Q: The target is Ras association domain-containing protein 5, with this sequence: MEKNVTKTVEEEKPKAPTIQELKEKIDNYNSKVNNGLLMKLNDDGTYTGFIKVHLKLRRPVTVPAGIRPQSIYDALKEVNLARTTEKRTSFYLPLDAIKQLHISSTTTVSEVIQGLLKKFMVVDNPQKFALFKQMQKDGQVLSQKLPVTEYPLYLRLQAGPDTDLLSFVLKENETGEVEWDDFSIPELQNFLVILEREEKEKIQQVQKKYDKFKQKLQEALKEANGKPG

The starting design is an 80-residue minibinder: SRRQRLLFRIAKRILREMARRSGDGELADEIIAKIEAAMEQDDDIDADTVAQIVHHALLPSETKDPRKQKRQIRAAIQSQ

Folding the sequences together gives this model.
């Protein structure tokens, strides 16, 4: 499958590789694999292979009412939202969770996101999420949101199997780019509850830090003033 | 003043200790700079004023505040 033309329309598009060129690239990739997760070239010029997606979600995800949480969710804090959704279950996913996926060269970022949500039985709108690539460059980690039409396996092939050079991360999408009109009223109401909880927790964290600082300051000043000069 | 220098030294130590435990060293350095700047402009900054500077600096910025997101969502509900 050739790459998405709309993403690469700016200019000179590299000519699609011949099957032989692709075979050589995949063979080179596979020569560097040390865990058996090889890429496989198909007769039609597509290829399959593996990617790992790091889950770095800081907001809870929602599953249907009456569904028992999967084992990955059982270790997480359960969050009950609005009354009409009290029968819905929301969980924080573990930080640094990793999901390995077997995908095709034709699988888009959009499809990776949807597949992850489906695999976890998450019913949240996919627009709440984005896939990022992280790259090491000059000792720094660069993070870039991937367009939903991008092909992650192609990126994996181009970077090689070293996850330090390229890794994929699922994060919340930026809310300024979310089309809120695409959400149902119950979804919007549930998100308001989440945001109100986050605001309350942040205020409480600030108050706790302030109180601790003030207490320590007062204690230190009292001790300094209480010593004979 | 001598009292002001003692207050600054103590506040700086506490802020750095708290940041070490929480990993917020950049925020601590920002707060310390704000306290130092206030003391350069006023020789009589007291502990209550230092505490107010700290409290204000710990509050979230307006642009990352959930209140903006809540307004957007409420507007979407009303438009339906």

Where do they meet?

A: Mainly along a helical stretch of the target. The binder's helix 1 and the early part of its helix 3 surround target Phe213, and helix 3 continues past target Glu199 and Leu195 to Trp180. All structures and binding effects here are predictions from computer models, not measurements. Each variant is compared with the reference, the best design so far.

Q: What happens with binder Pro66 to Val?

A: The proline, in helix 3, rests against target Glu199. This variant ranks better and becomes the reference. Valine keeps that contact and adds target Leu195, Glu198 and Lys202. It probably fills the space more fully, and unlike proline it can donate a backbone hydrogen bond.

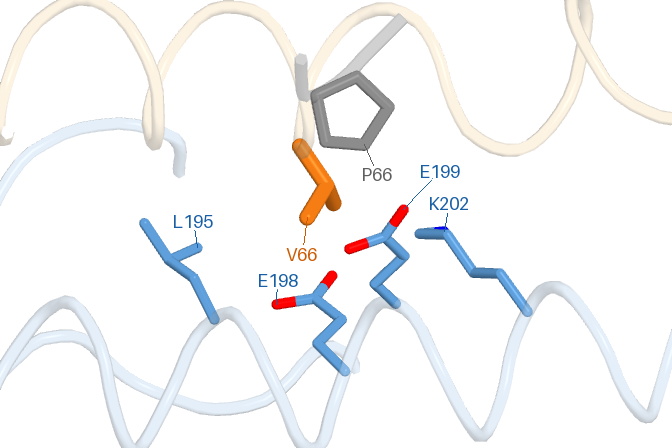
Binder Pro66 (gray) to Val (orange), with target Leu195, Glu198, Glu199 and Lys202 in blue. Each close-up shows one of several predicted models, with close polar atoms joined by dashes; the text goes by what most predictions agree on, which may be fewer bonds.

Q: And binder Leu58 to Met?

A: This helix 3 leucine only grazes target Val206 and Lys209. The ranking is about the same, so leucine stays. Methionine settles against Lys209 while binder Ala47 loses target Leu217, possibly an even trade.

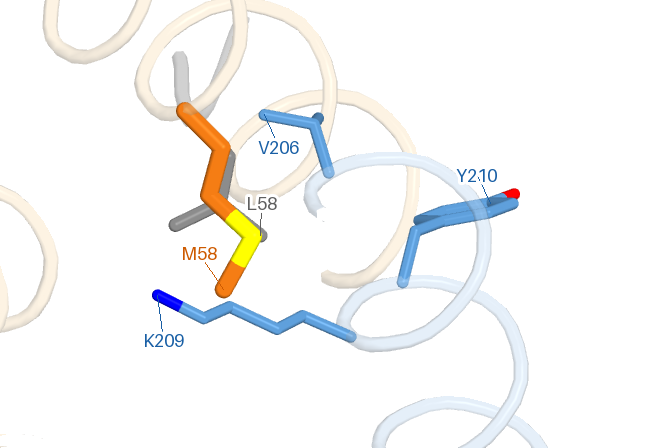
Binder Leu58 to Met, with target Val206, Lys209 and Tyr210.

Q: What about binder Asp48 to Tyr?

A: The aspartate, early in helix 3, just brushes target Lys214. The modelled interaction is essentially unchanged, and the edit is dropped. Tyrosine finds no lasting partner, suggesting a marginal position, although binder Gln52 gains a hydrogen bond to target Tyr210.

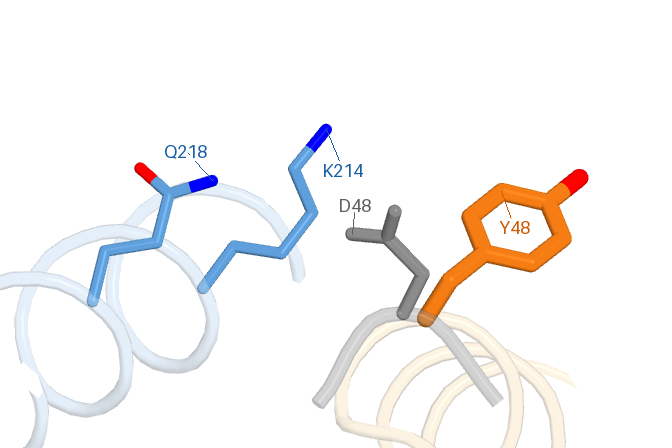
Binder Asp48 to Tyr, with target Lys214 and Gln218.

Q: Binder Arg74 to Glu reverses a charge. What follows?

A: In the reference, this helix 3 arginine lies against target Leu192. The calculation has no clear preference, so arginine remains. Glutamate touches the same leucine, which suggests that the contact relies on the side chain's carbon stem more than its charge.

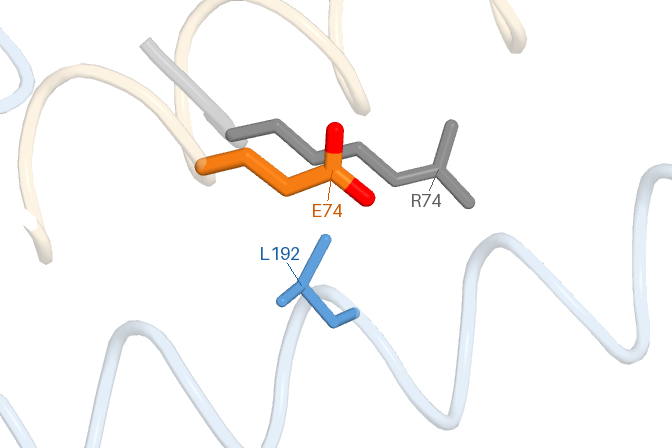
Binder Arg74 to Glu, beside target Leu192.

Q: And the same reversal in helix 1, binder Arg21 to Glu?

A: Arg21 sits near the positive charges of target Lys212 and Lys216. The variant ranks level with the reference and is not kept. Glutamate replaces the like-charge pairing with a salt bridge to Lys212. Perhaps water screens these charges enough that neither arrangement matters much.

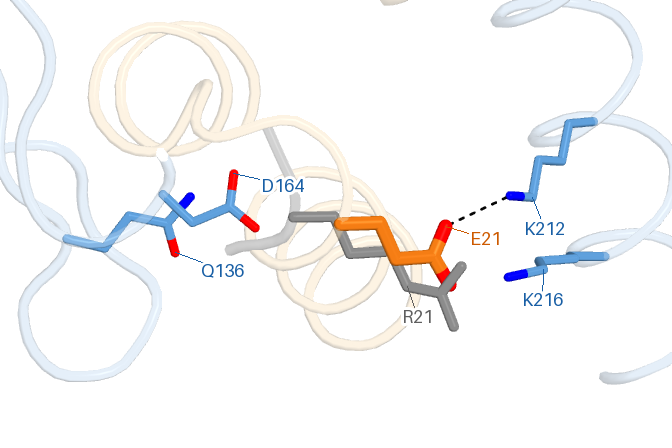
Binder Arg21 to Glu, with target Gln136, Asp164, Lys212 and Lys216.

Q: How does binder Ala76 to Val fare?

A: The alanine, late in helix 3, touches target Trp180. Predicted binding hardly moves, and the reference stands. Valine meets target Asp181 and Leu188 instead, while binder Gln80 loses its hydrogen bond to the backbone of target Phe183. The extra bulk seems only to redistribute contacts.

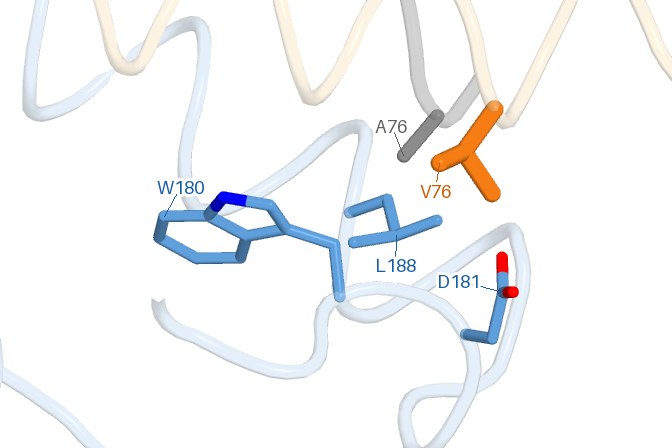
Binder Ala76 to Val, with target Trp180, Asp181 and Leu188.

Q: What does binder Gln69 to Leu do?

A: From helix 3, the glutamine hydrogen-bonds to the backbone of target Arg58 and leans on target Trp180. The modelled interaction gets stronger, so Leu69 joins Val66 in the reference. Leucine nestles among target Tyr92, Trp180 and Leu195. Binder Val66 also picks up target Leu95, and binder Ile77 reaches target Ile185. A good fit to this largely nonpolar cluster probably outweighs the lost hydrogen bond.

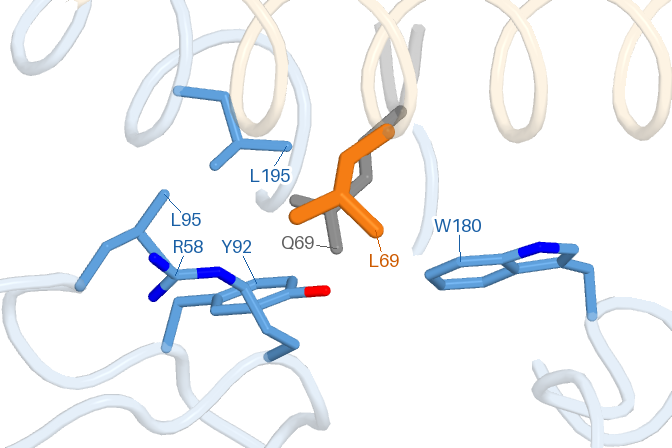
Binder Gln69 to Leu, with target Arg58, Tyr92, Leu95, Trp180 and Leu195.

Q: What about binder Val66 to Asp?

A: Valine now contacts target Leu95, Leu195 and Glu199. The variant is a far poorer predicted binder, so valine stays. Aspartate forms a salt bridge with target Lys202 but gives up valine's packing, and binder Glu62 loses its bridge to target Lys209. A negative charge is probably costly beside leucines and a glutamate.

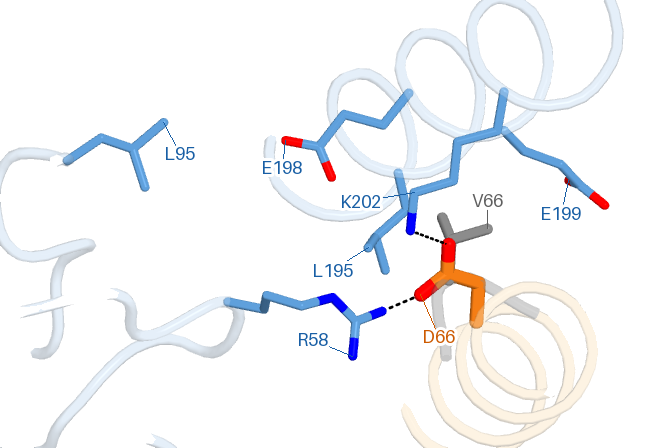
Binder Val66 to Asp, with target residues including Leu95, Leu195, Glu199 and Lys202.

Q: And binder Ile10 to His?

A: This helix 1 isoleucine lies across target Leu217, Ala220 and Leu221. The two designs rank about equally, and isoleucine is retained. Histidine keeps only Ala220, while binder Ala51 gains target Phe213. That gain may compensate, or this end of the interface may simply be tolerant.

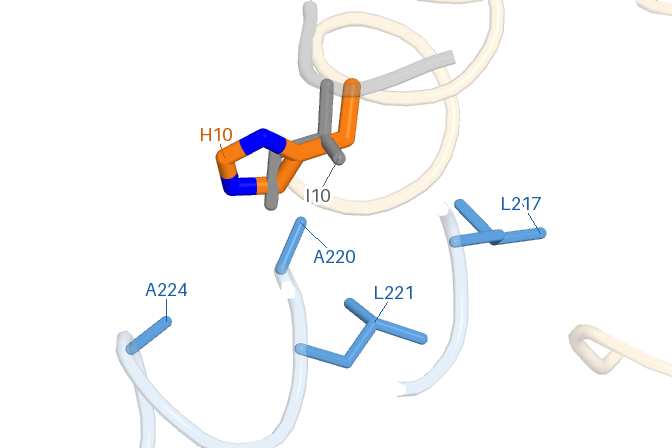
Binder Ile10 to His, with target Leu217, Ala220, Leu221 and Ala224.

Q: What comes of binder Leu69 to Val?

A: Leucine touches target Tyr92, Trp180 and Leu195. The edit is disfavored by the calculation and set aside. Valine holds Trp180 and Leu195 but misses Tyr92, and the contacts of binder Val66 with target Leu95 and binder Ile77 with target Ile185 disappear. The shorter side chain seems to lose reach without offering anything in exchange.

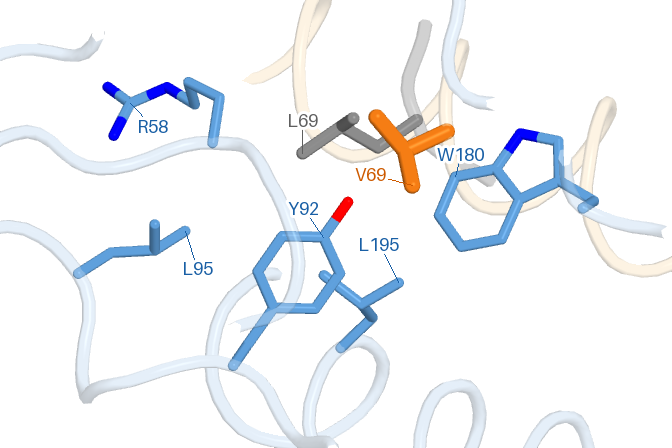
Binder Leu69 to Val, with target Arg58, Tyr92, Leu95, Trp180 and Leu195.

Q: How does binder Leu58 to Met behave on the present reference?

A: Here the leucine sits against target Val206. Again the ranking shows no real change, and leucine stays. Methionine swaps Val206 for target Lys209, apparently a contact of similar worth.

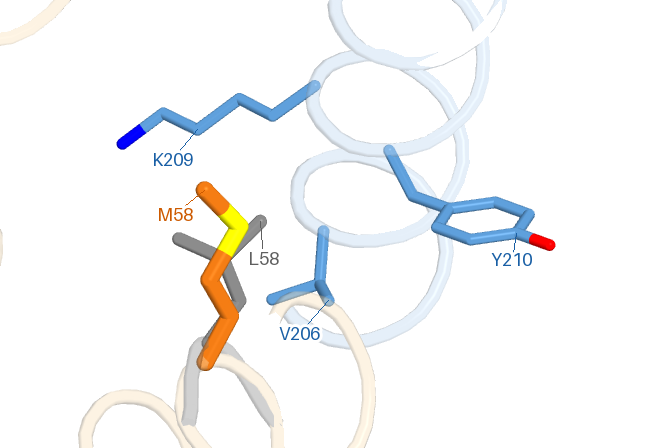
Binder Leu58 to Met, shown with target Val206, Lys209 and Tyr210.

Q: And binder Leu69 to Met?

A: The leucine's partners are still target Tyr92, Trp180 and Leu195. With methionine the modelled interaction gets weaker, so the reference holds. Like valine, it loses Tyr92 and finds no new partner of its own, and the binder again lets go of target Leu95 and Ile185. Since methionine is long and nonpolar, leucine's branched shape may be what suits this cluster.

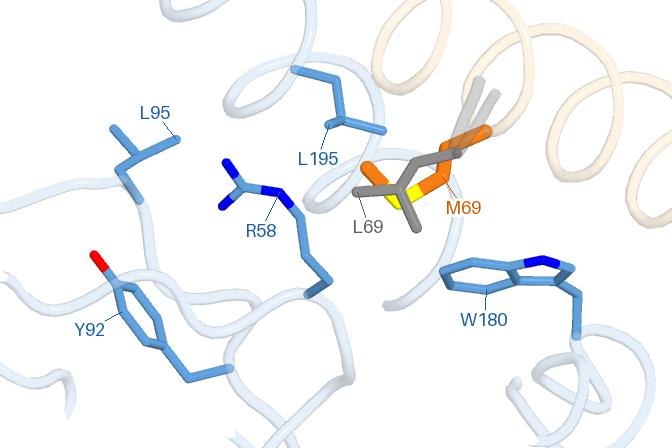
Binder Leu69 to Met, with target Arg58, Tyr92, Leu95, Trp180 and Leu195.

Q: What happens with binder Ala11 to Gln?

A: This helix 1 alanine lies against target Phe213. The variant ranks far worse and is discarded. Glutamine makes no stable target contact, and binder Asp24 loses its salt bridge to target Lys209. A longer, polar side chain probably cannot fit where the methyl group sits, and so shifts the binder.

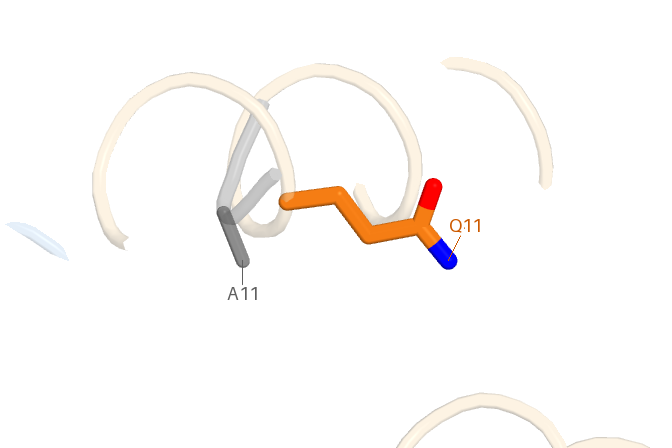
Binder Ala11 to Gln, with the old binder overlaid on the new pose and no target residue near enough to draw.

Q: And a large aromatic there, binder Ala11 to Trp?

A: Alanine's partner is again target Phe213. The calculation strongly disfavors this edit, and alanine stays. Tryptophan reaches target Phe213 and Leu217, but binder Ile10 and Ile14 lose Leu217, and binder Met18 loses target Lys209. The ring seems to prop its neighbours away from the target. Together with glutamine, this points to a size limit.

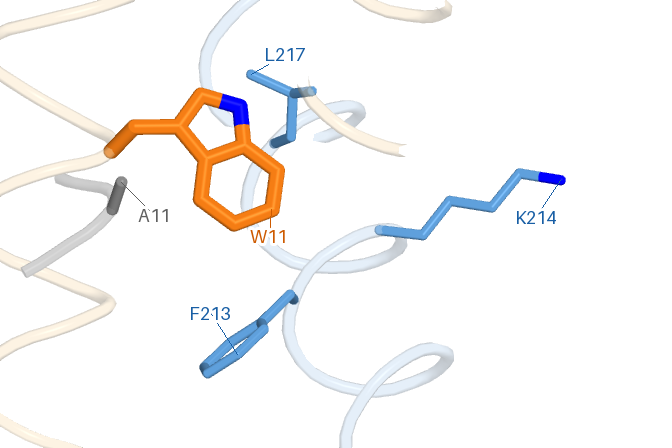
Binder Ala11 to Trp, with target Phe213, Lys214 and Leu217.

Q: What about binder Leu69 to Glu?

A: This removes the leucine lying among target Tyr92, Trp180 and Leu195. The variant is about as good a predicted binder as the reference, which keeps leucine. Glutamate loses both aromatic contacts and comes near negatively charged target Glu198, but it touches target Thr175 and Leu195 and forms a salt bridge with target Arg59. Binder Gln80 also regains its hydrogen bond to target Phe183. These polar interactions plausibly make up for the lost packing.

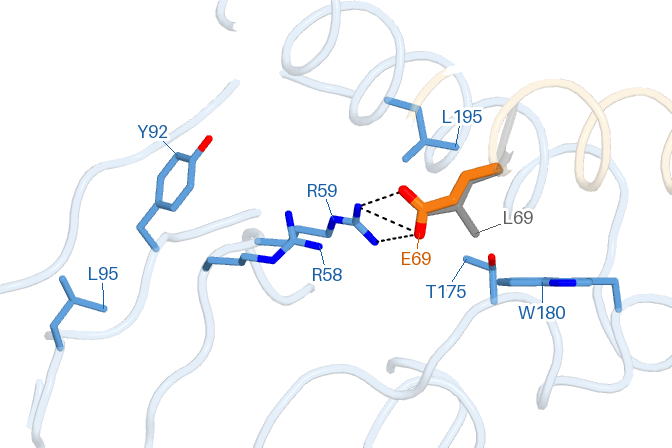
Binder Leu69 to Glu, with target residues including Arg59, Tyr92, Thr175, Trp180 and Leu195.

Q: How does binder Leu7 to Val fare?

A: The leucine, in helix 1, contacts target Leu217 and Leu221. The modelled interaction stays much the same, and the edit is not carried forward. Valine keeps only Leu221, which binder Leu6 now touches too, perhaps offsetting the loss.

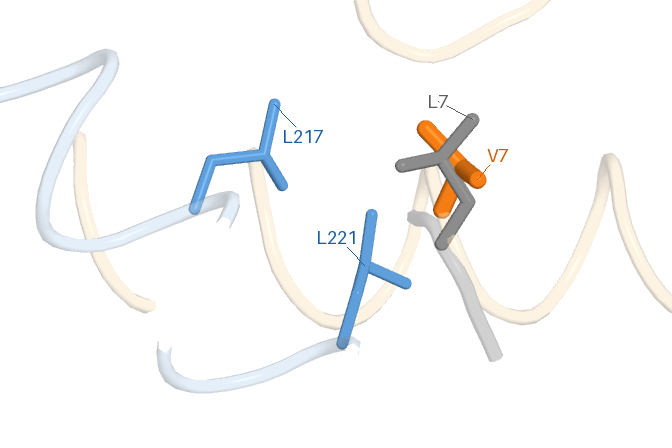
Binder Leu7 to Val, with target Leu217 and Leu221.

Q: What does binder Arg67 to Tyr do?

A: This helix 3 arginine lies along target Glu199 and forms a salt bridge with it. The modelled interaction gets much weaker, so arginine remains. Tyrosine has no consistent partner, while binder Leu58 loses target Val206 and binder Val66 loses target Leu95. The likely cause is that a neutral ring cannot replace the charge pair, which may also steady this part of the helix against the target.

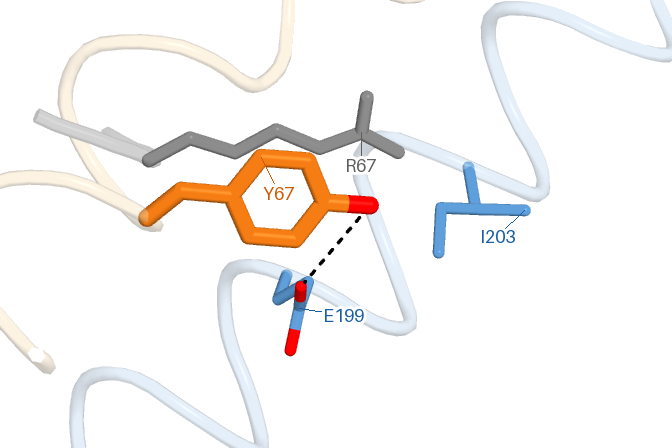
Binder Arg67 to Tyr, with target Glu199 and Ile203.

Q: And binder Leu7 to Ile?

A: Leucine spans target Leu217 and Leu221. The variant ranks worse and is not adopted. Isoleucine keeps only Leu221, but so does valine with no clear penalty, so the local contacts do not explain the difference. Distant losses may contribute: binder Asp65 no longer rests against target Arg58, nor binder Val66 against target Leu95.

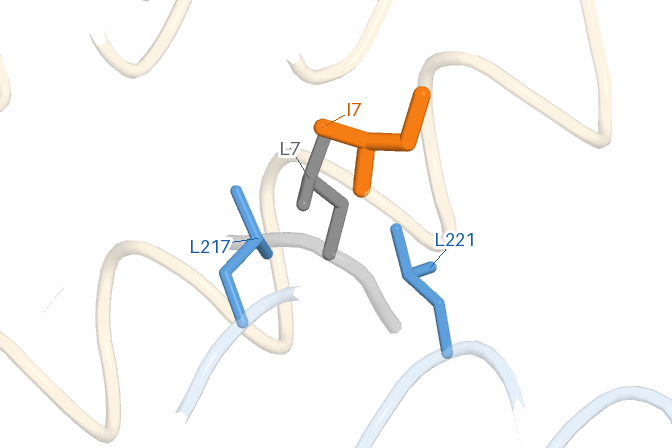
Binder Leu7 to Ile, with target Leu217 and Leu221.

Q: Which design comes out best overall?

A: The one carrying binder Pro66 to Val and Gln69 to Leu. It ranks far better than the start, and its interface is predicted with confidence.

Its sequence is: SRRQRLLFRIAKRILREMARRSGDGELADEIIAKIEAAMEQDDDIDADTVAQIVHHALLPSETKDVRKLKRQIRAAIQSQ

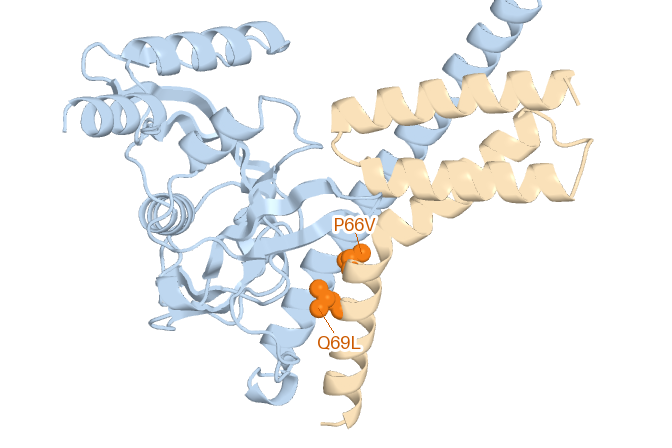
The whole final complex, with the target pale blue, the binder pale orange and the side chains that differ from the start as orange spheres.

Q: So what does this target want from a binder?

A: The predictions favor nonpolar packing in two regions, with charge pairs between them. In one, binder Ala11, Ile14, Leu15, Met18, Val50 and Val54 surround target Phe213. Only position 11 among these is varied, and it appears to need a small side chain.

In the other, binder Val66, Leu69, Ile73 and Ile77 cover a surface that includes target Tyr92, Trp180, Leu188 and Leu195. Valine is preferred to proline or aspartate at binder position 66. At 69, leucine is favored over glutamine, valine and methionine, though glutamate does about as well with different partners. Nearby, binder Arg67 and Lys70 pair with target Glu199, and the predictions support keeping that arginine.

On the binder, the calculation argues most strongly against bulk at 11, a negative charge at 66 and tyrosine at 67, and it also disfavors isoleucine at 7. The edits at 10, 21, 48, 58, 74 and 76 make little difference. A new salt bridge alone does not ensure better predicted binding: the favored side chains fit their space while leaving their neighbours well seated.